# Side-chain swaps in a minibinder against a RelE/StbE toxin

The target was a RelE/StbE replicon stabilization toxin, from a family found in bacterial toxin–antitoxin systems. The binding site took in its N-terminal strand and the neighboring helices, where hydrophobic side chains lay among charged ones.

Target sequence: MAWTVTYHPKVKEDLDSIGRAEARRILKVIEERIVNGSPDQAGKPLSGNLSGCRRIRTGANRIIYKIENEKIEVLVLAVGLRRNKLVYNAAGKRI

Starting binder, 68 residues: MTPADQYLALGKKYREALVREDPAESRRAKQAVKDFGAKHGFPESTVVIRLAIAQDFAEDEIERRRRQ

A model of the two together, with the target as the first chain:
């Protein structure tokens, strides 16, 4: 059974900003690890202001997401670089 | 079939129509993804990203076939 995955409005901008090749790799990871995977077991749980979120690493990029309630729904909050906390700061603003 | 499975299948149909390079089929399949998103209250970003995934995969498949 696939997970219902939705995306915060700014995630399209995130994907555009990292370039097509990297965006495509990120979307494949989302398909494999979140849509058709076990997002409640994938990635690393986050803490602090991002408590309740998880992140998956792929190369220099991160995928920040959270599982919405006990249903099979996932909201992707941000994608992008870990560098200078960019992706984590973006996720914090979108929470 | 679950709504999540149905949504993914519509995206796949759009990808397949793009690979076949059939404009009429592509327009219908694209609209079906949009209509499903509207019916289920999906944010526009969610629908746009699903369409982009189909487009990216179709472009790669078309390019792969052209190189063979």
């Amino acid at each position: 059974m696939a997970w219902t995955v939705t995306y915060h409005p700014k995630v399209k901008e995130d994907l555009d900003s990292i370039g097509r090749a990297e965006a495509r790799r990120i979307l494949k990871v989302i398909e494999e690890r979140i849509v058709n995977g076990s997002p409640d077991q994938a990635g690393k749980p986050l803490s602090g202001n991002l408590s309740g979120c998880r992140r998956i690493r792929t190369g220099a990029n991160r995928i920040i997401y959270k599982i919405e309630n006990e249903k099979i729904e996932v909201l992707v909050l941000a994608v992008g670089l870990r560098r200078n906390k960019l992706v984590y700061n973006a996720a914090g603003k979108r929470i | 079939m679950t709504p999540a499975d149905q949504y993914l299948a519509l995206g796949k149909k759009y990808r397949e129509a793009l690979v076949r390079e059939d404009p009429a089929e592509s327009r219908r399949a694209k609209q079906a993804v949009k209509d499903f998103g509207a019916k289920h209250g999906f944010p526009e970003s969610t629908v746009v990203i699903r369409l982009a995934i189909a487009q990216d995969f179709a472009e790669d498949e078309i390019e792969r076939r052209r190189r063979q």

The binder's first helix lay against the target's N-terminus, while its third ran from target Tyr7 across Leu15 and Leu27 to Arg20 and Arg24. All structures and changes in binding described here were computed, and none was measured. Each mutant was made from, and compared with, the best design at that point, called the reference.

## Phe42Val

Applied to the starting design, Phe42Val was predicted to disfavor binding strongly. Binder Phe42, in the loop before helix 3, had rested against target Thr4, and with valine the complex could not be modelled reliably. The small, branched side chain probably could not fill the ring's space.

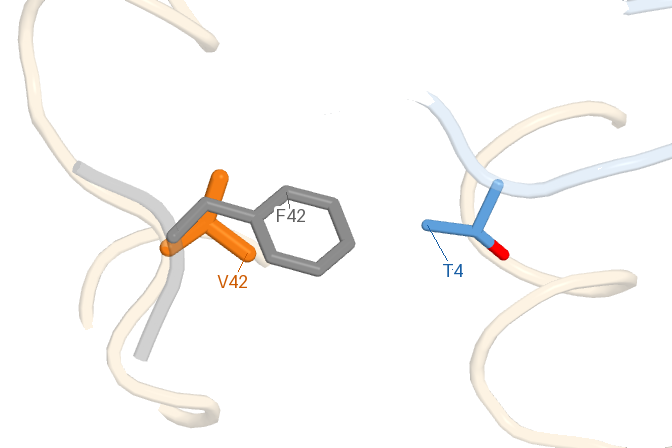
Phe42Val beside target Thr4, with the old side chain in gray, the new one in orange and the target in blue. The close-ups each come from a single predicted structure, whose polar contacts are dashed; only those that persist from model to model count as bonds in the text.

## Asp5Phe

The Asp5Phe mutant was predicted to bind worse. Asp5, in binder helix 1, had hydrogen-bonded to the backbone of target Ala2, whereas the mutant's placement was uncertain. A large, uncharged ring may have been a poor match for the polar backbone near the target's N-terminus.

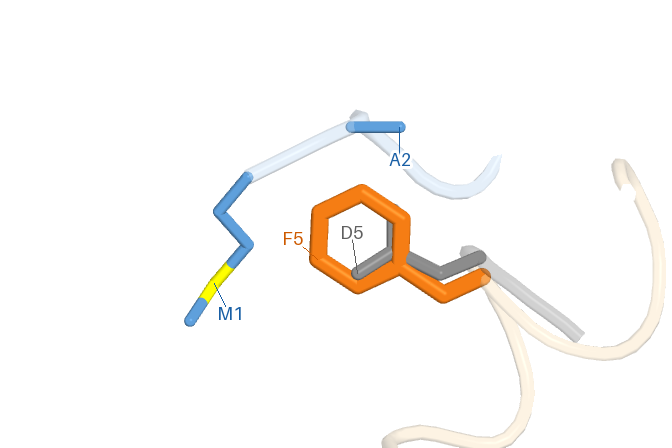
Asp5Phe laid onto the reference's pose, with target Met1 and Ala2.

## Phe42Lys

Within the binder, Phe42Lys greatly decreased the predicted affinity. No dependable arrangement replaced the one in which the loop's ring met target Thr4. Lysine has length but is flexible and charged, so this result and the valine one suggested a need for a broad hydrophobic surface.

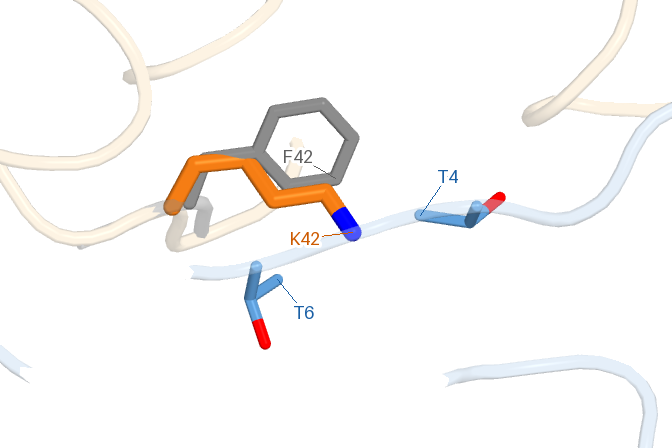
Phe42Lys with target Thr4 and Thr6.

## Ile49Phe

With Ile49Phe, computed affinity fell far below that of the reference. Ile49, in binder helix 3, had nestled among target Tyr7, Lys12 and Leu15, and the mutant had no well-defined position on the toxin. The rigid ring was probably too large for that recess.

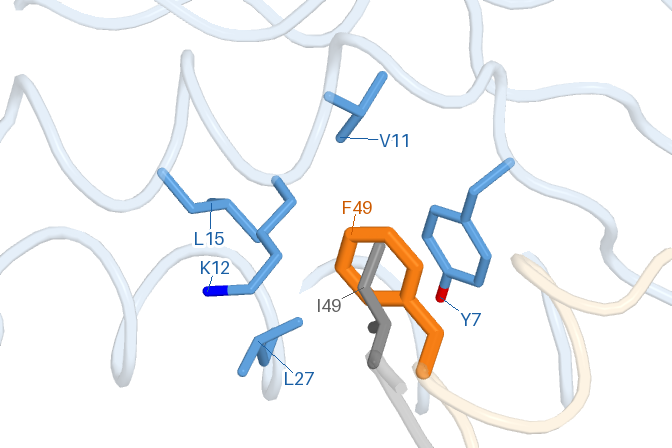
Ile49Phe among target Tyr7, Val11, Lys12, Leu15 and Leu27.

## Asp5Glu

Swapping in Asp5Glu gave a stronger predicted binder, which became the reference. The aspartate's hydrogen bond to the backbone of target Ala2 gave way to a glancing contact, so that bond was evidently dispensable. Far away, binder Glu59 gained a salt bridge to target Arg24. Keeping the charge on a longer side chain may have let the binder settle differently, though the local contact alone did not explain the gain.

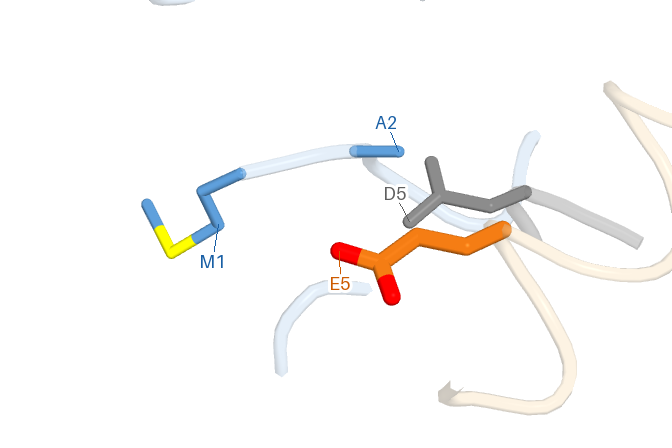
Asp5Glu with target Met1 and Ala2.

## Ile49Val

Ile49Val made a much worse binder in the prediction. In the new reference, binder Ile49 touched target Tyr7 and Leu15, and removing a single carbon left the docking uncertain. With a larger and a smaller hydrophobic residue both faring badly, the site seemed to demand a close fit.

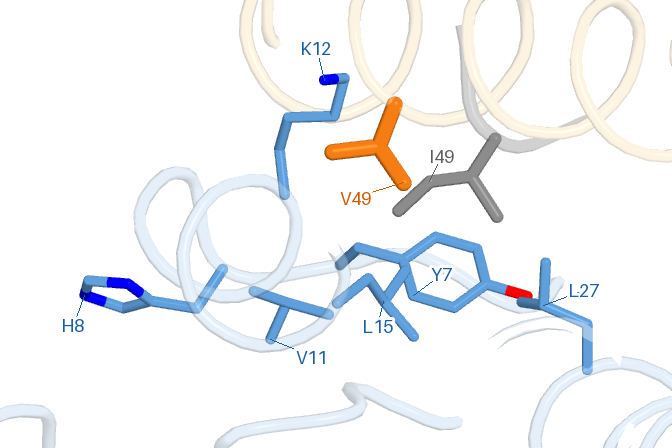
Ile49Val with target Tyr7, His8, Val11, Lys12, Leu15 and Leu27.

## Asp60Leu

Applied to the reference, Asp60Leu disfavored modelled binding. Asp60, late in binder helix 3, had formed salt bridges with target Arg24 and Lys28, while leucine merely leaned on Arg24. Binder Phe57 also lost its packing against target Lys28 and Glu31. A new salt bridge from binder Asp56 to target Arg20 apparently could not make up for these losses.

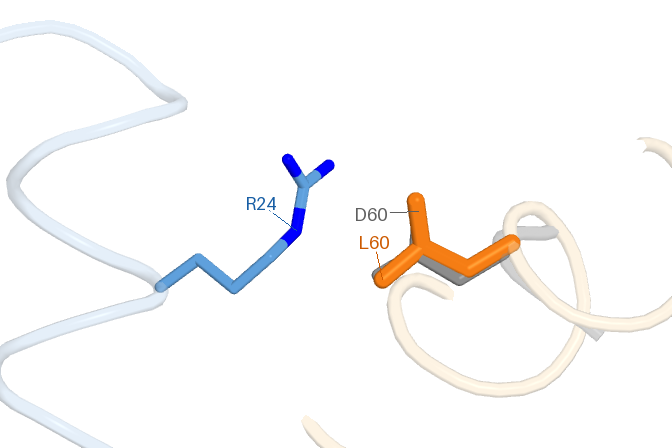
Asp60Leu beside target Arg24, with the reference laid onto the mutant's pose.

## Ser45Leu

The Ser45Leu mutant was expected to bind far worse. At the start of binder helix 3, Ser45 had hydrogen-bonded to the backbone of target Tyr7 and touched target Pro9. No convincing complex emerged with leucine, which lacks a hydroxyl and probably crowded this close approach to the strand.

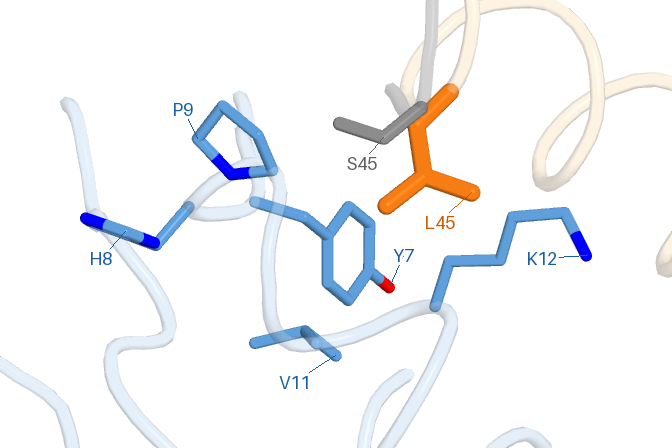
Ser45Leu with target Tyr7, His8, Pro9, Val11 and Lys12.

## Arg50Ile

The Arg50Ile swap sharply decreased the binder's computed affinity. Arg50, on binder helix 3, had formed a salt bridge with target Glu31, and the mutant could not be placed with any certainty. Isoleucine offers neither the charge nor the reach for that pairing, a likely reason for the drop.

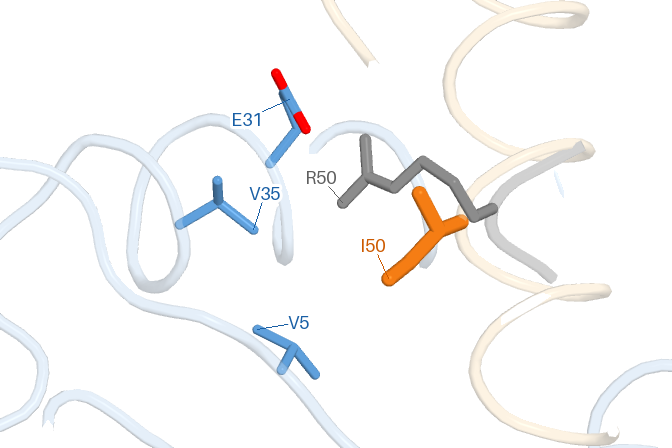
Arg50Ile with target Val5, Glu31 and Val35.

## Ile53Asn

With Ile53Asn, predicted affinity was much lower than the reference's. Ile53, a turn beyond Ile49 on binder helix 3, had lain against target Leu27. The mutant's binding mode was unresolved, but a polar amide there would presumably give up water without finding good hydrogen-bond partners.

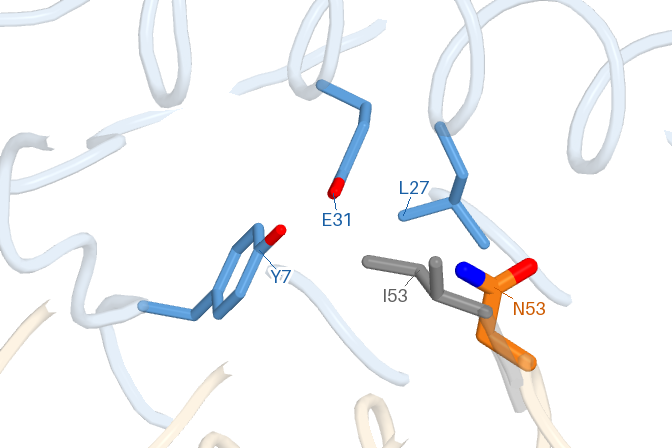
Ile53Asn with target Tyr7, Leu27 and Glu31.

## Arg50Tyr

Swapping in Arg50Tyr left a far weaker predicted binder. The reference had paired binder Arg50 with target Glu31, whereas this mutant yielded no trustworthy interface. Tyrosine is large and can donate a hydrogen bond, so those properties alone seemed insufficient to replace arginine.

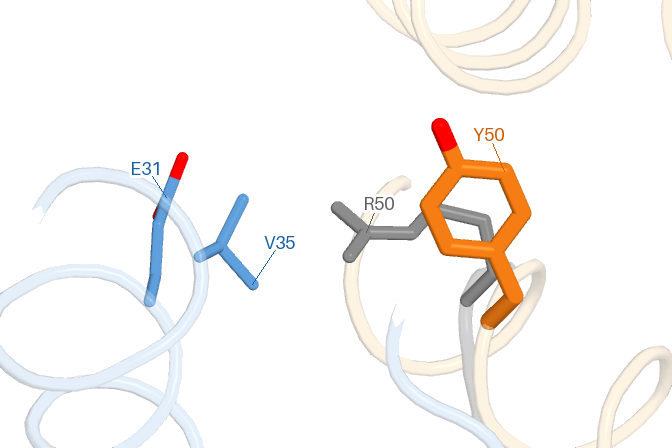
Arg50Tyr with target Glu31 and Val35.

## Glu59Asn

Glu59Asn made a worse binder, as modelled. Glu59, on binder helix 3, had bridged to both target Arg20 and Arg24, but asparagine kept no lasting contact with the toxin. Binder Ala4 also lost touch with target Ala2. The shorter, neutral amide probably could not hold the two arginines.

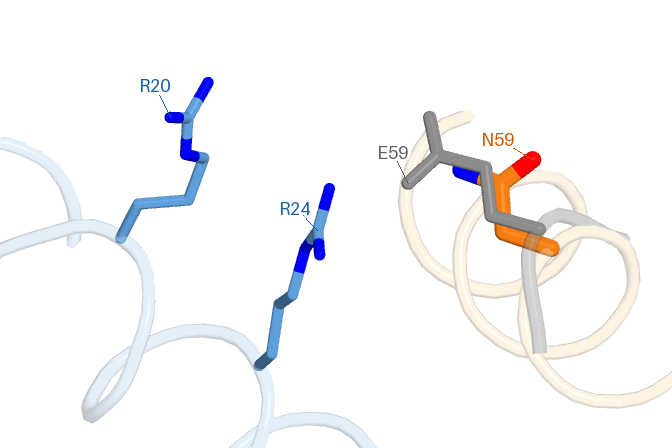
Glu59Asn with target Arg20 and Arg24.

## Ile49Asp

Applied to the reference, Ile49Asp heavily disfavored predicted binding. Binder Ile49 had fitted against target Tyr7 and Leu15, and with aspartate no clear bound structure was obtained. Burying a short, charged side chain among those hydrophobic groups was probably costly, on top of the lost packing.

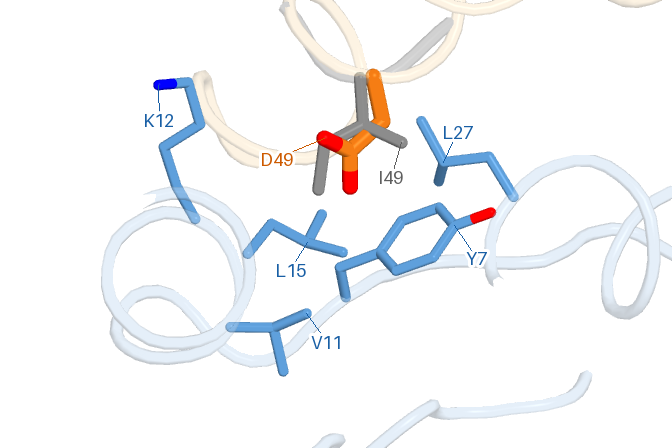
Ile49Asp laid onto the reference's pose, with target Tyr7, Val11, Lys12, Leu15 and Leu27.

## Tyr7Phe

The Tyr7Phe mutant was predicted to bind better, and it became the reference, with Asp5Glu retained. The binder's own residue 7, in helix 1, made no persistent contact with the target as either tyrosine or phenylalanine. Elsewhere, binder Ser45 stopped touching target Pro9. These contacts did not explain the gain, though removing the hydroxyl may have suited the binder's internal packing.

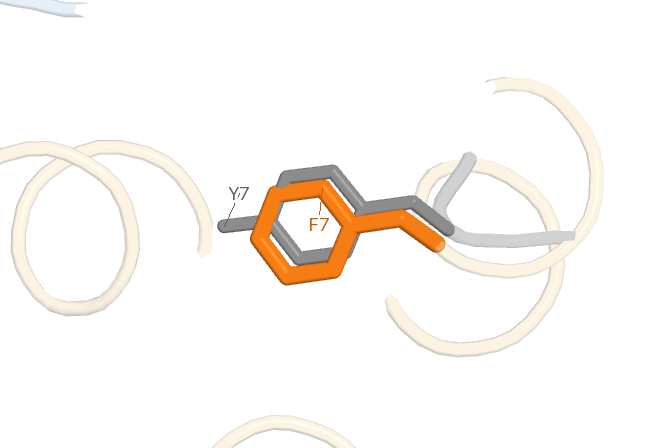
Tyr7Phe in the binder, with no target residue near enough to be drawn.

## Arg50Lys

Within the binder, Arg50Lys greatly decreased the expected affinity. Although lysine kept the positive charge that had paired with target Glu31, the mutant had no reliable docked arrangement. Taken with the isoleucine and tyrosine mutants, this suggested that the salt bridge depended on arginine's longer reach or its flat guanidinium group, which can donate several hydrogen bonds.

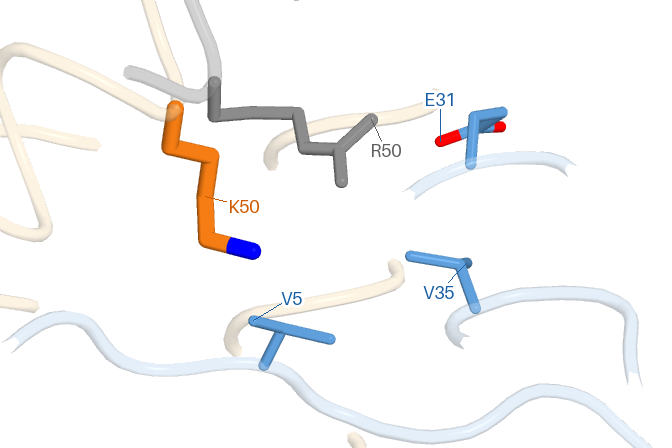
Arg50Lys with target Val5, Glu31 and Val35.

## Gly11Ala

With Gly11Ala, computed affinity dropped steeply relative to the reference. Gly11, in binder helix 1, had no sustained contact with the toxin, yet adding a methyl group left the complex poorly defined. The interface offered no explanation. Alanine usually suits a helix, so a clash within the binder's own fold was one possibility.

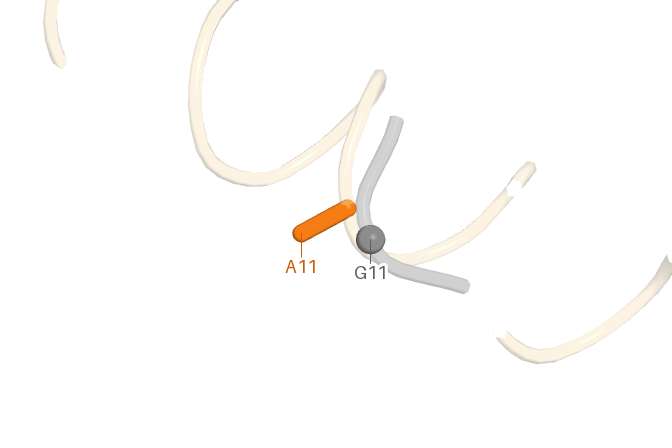
Gly11Ala in the binder, with no target residue close enough to show.

## Asp56Ala

Swapping in Asp56Ala produced a stronger predicted binder, and the swap was kept. Asp56, on binder helix 3, had engaged target Arg24 through packing, a salt bridge and a backbone hydrogen bond. Alanine gave up the polar links and sat against target Arg24 and Leu27. Binder Ala52 now also met target Leu27, binder Ile53 reached target Glu31, and binder Glu63 formed a salt bridge with target Arg24. The small nonpolar side chain probably let the helix lie closer while another acid took over the charge pairing.

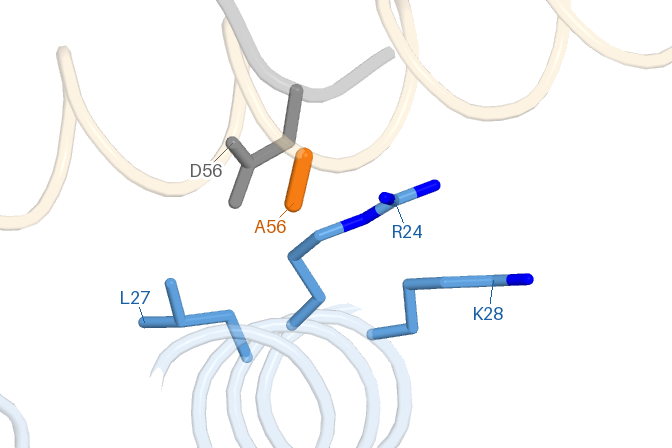
Asp56Ala with target Arg24, Leu27 and Lys28.

## Asp5Glu/Tyr7Phe/Asp56Ala

The best design of the series carried Asp5Glu/Tyr7Phe/Asp56Ala. It was predicted to bind far better than the starting design, and its interface was modelled with confidence.

Final sequence: MTPAEQFLALGKKYREALVREDPAESRRAKQAVKDFGAKHGFPESTVVIRLAIAQAFAEDEIERRRRQ

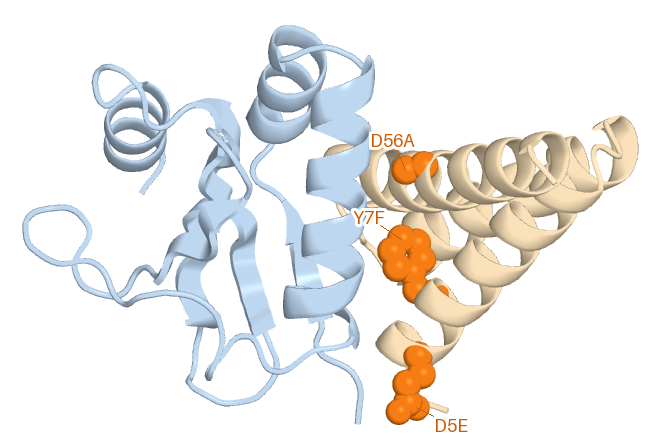
The whole final complex, with the target in pale blue, the binder in pale orange and the Asp5Glu/Tyr7Phe/Asp56Ala side chains as orange spheres.

## What the target wanted from a binder

The predictions favored a closely fitted hydrophobic center on binder helix 3: Ile49 against target Tyr7, Val11 and Leu15, and binder Ala52, Ile53 and Ala56 around target Leu27. The larger, smaller and charged replacements at binder position 49 all fared badly, as did a polar one at 53, while alanine was preferred to aspartate at 56.

Around that center, they favored specific polar partners. Binder Ser45 and Thr46 hydrogen-bonded to the backbone of target Tyr7, and leucine was poorly tolerated at 45, while 46 went untested. Binder Arg50 paired with target Glu31, and even lysine could not stand in. Binder Glu59, Asp60 and Glu63 met the target's basic patch of Arg20, Arg24 and Lys28, and the neutral swaps at 59 and 60 lowered predicted affinity.

Outside helix 3, the predictions preferred glutamate at binder position 5, beside target Ala2, and phenylalanine at binder position 42, although that ring was not among the final contacts. They also favored binder Phe7 and Gly11, neither of which held onto the target, so even small additions of bulk away from the interface called for caution.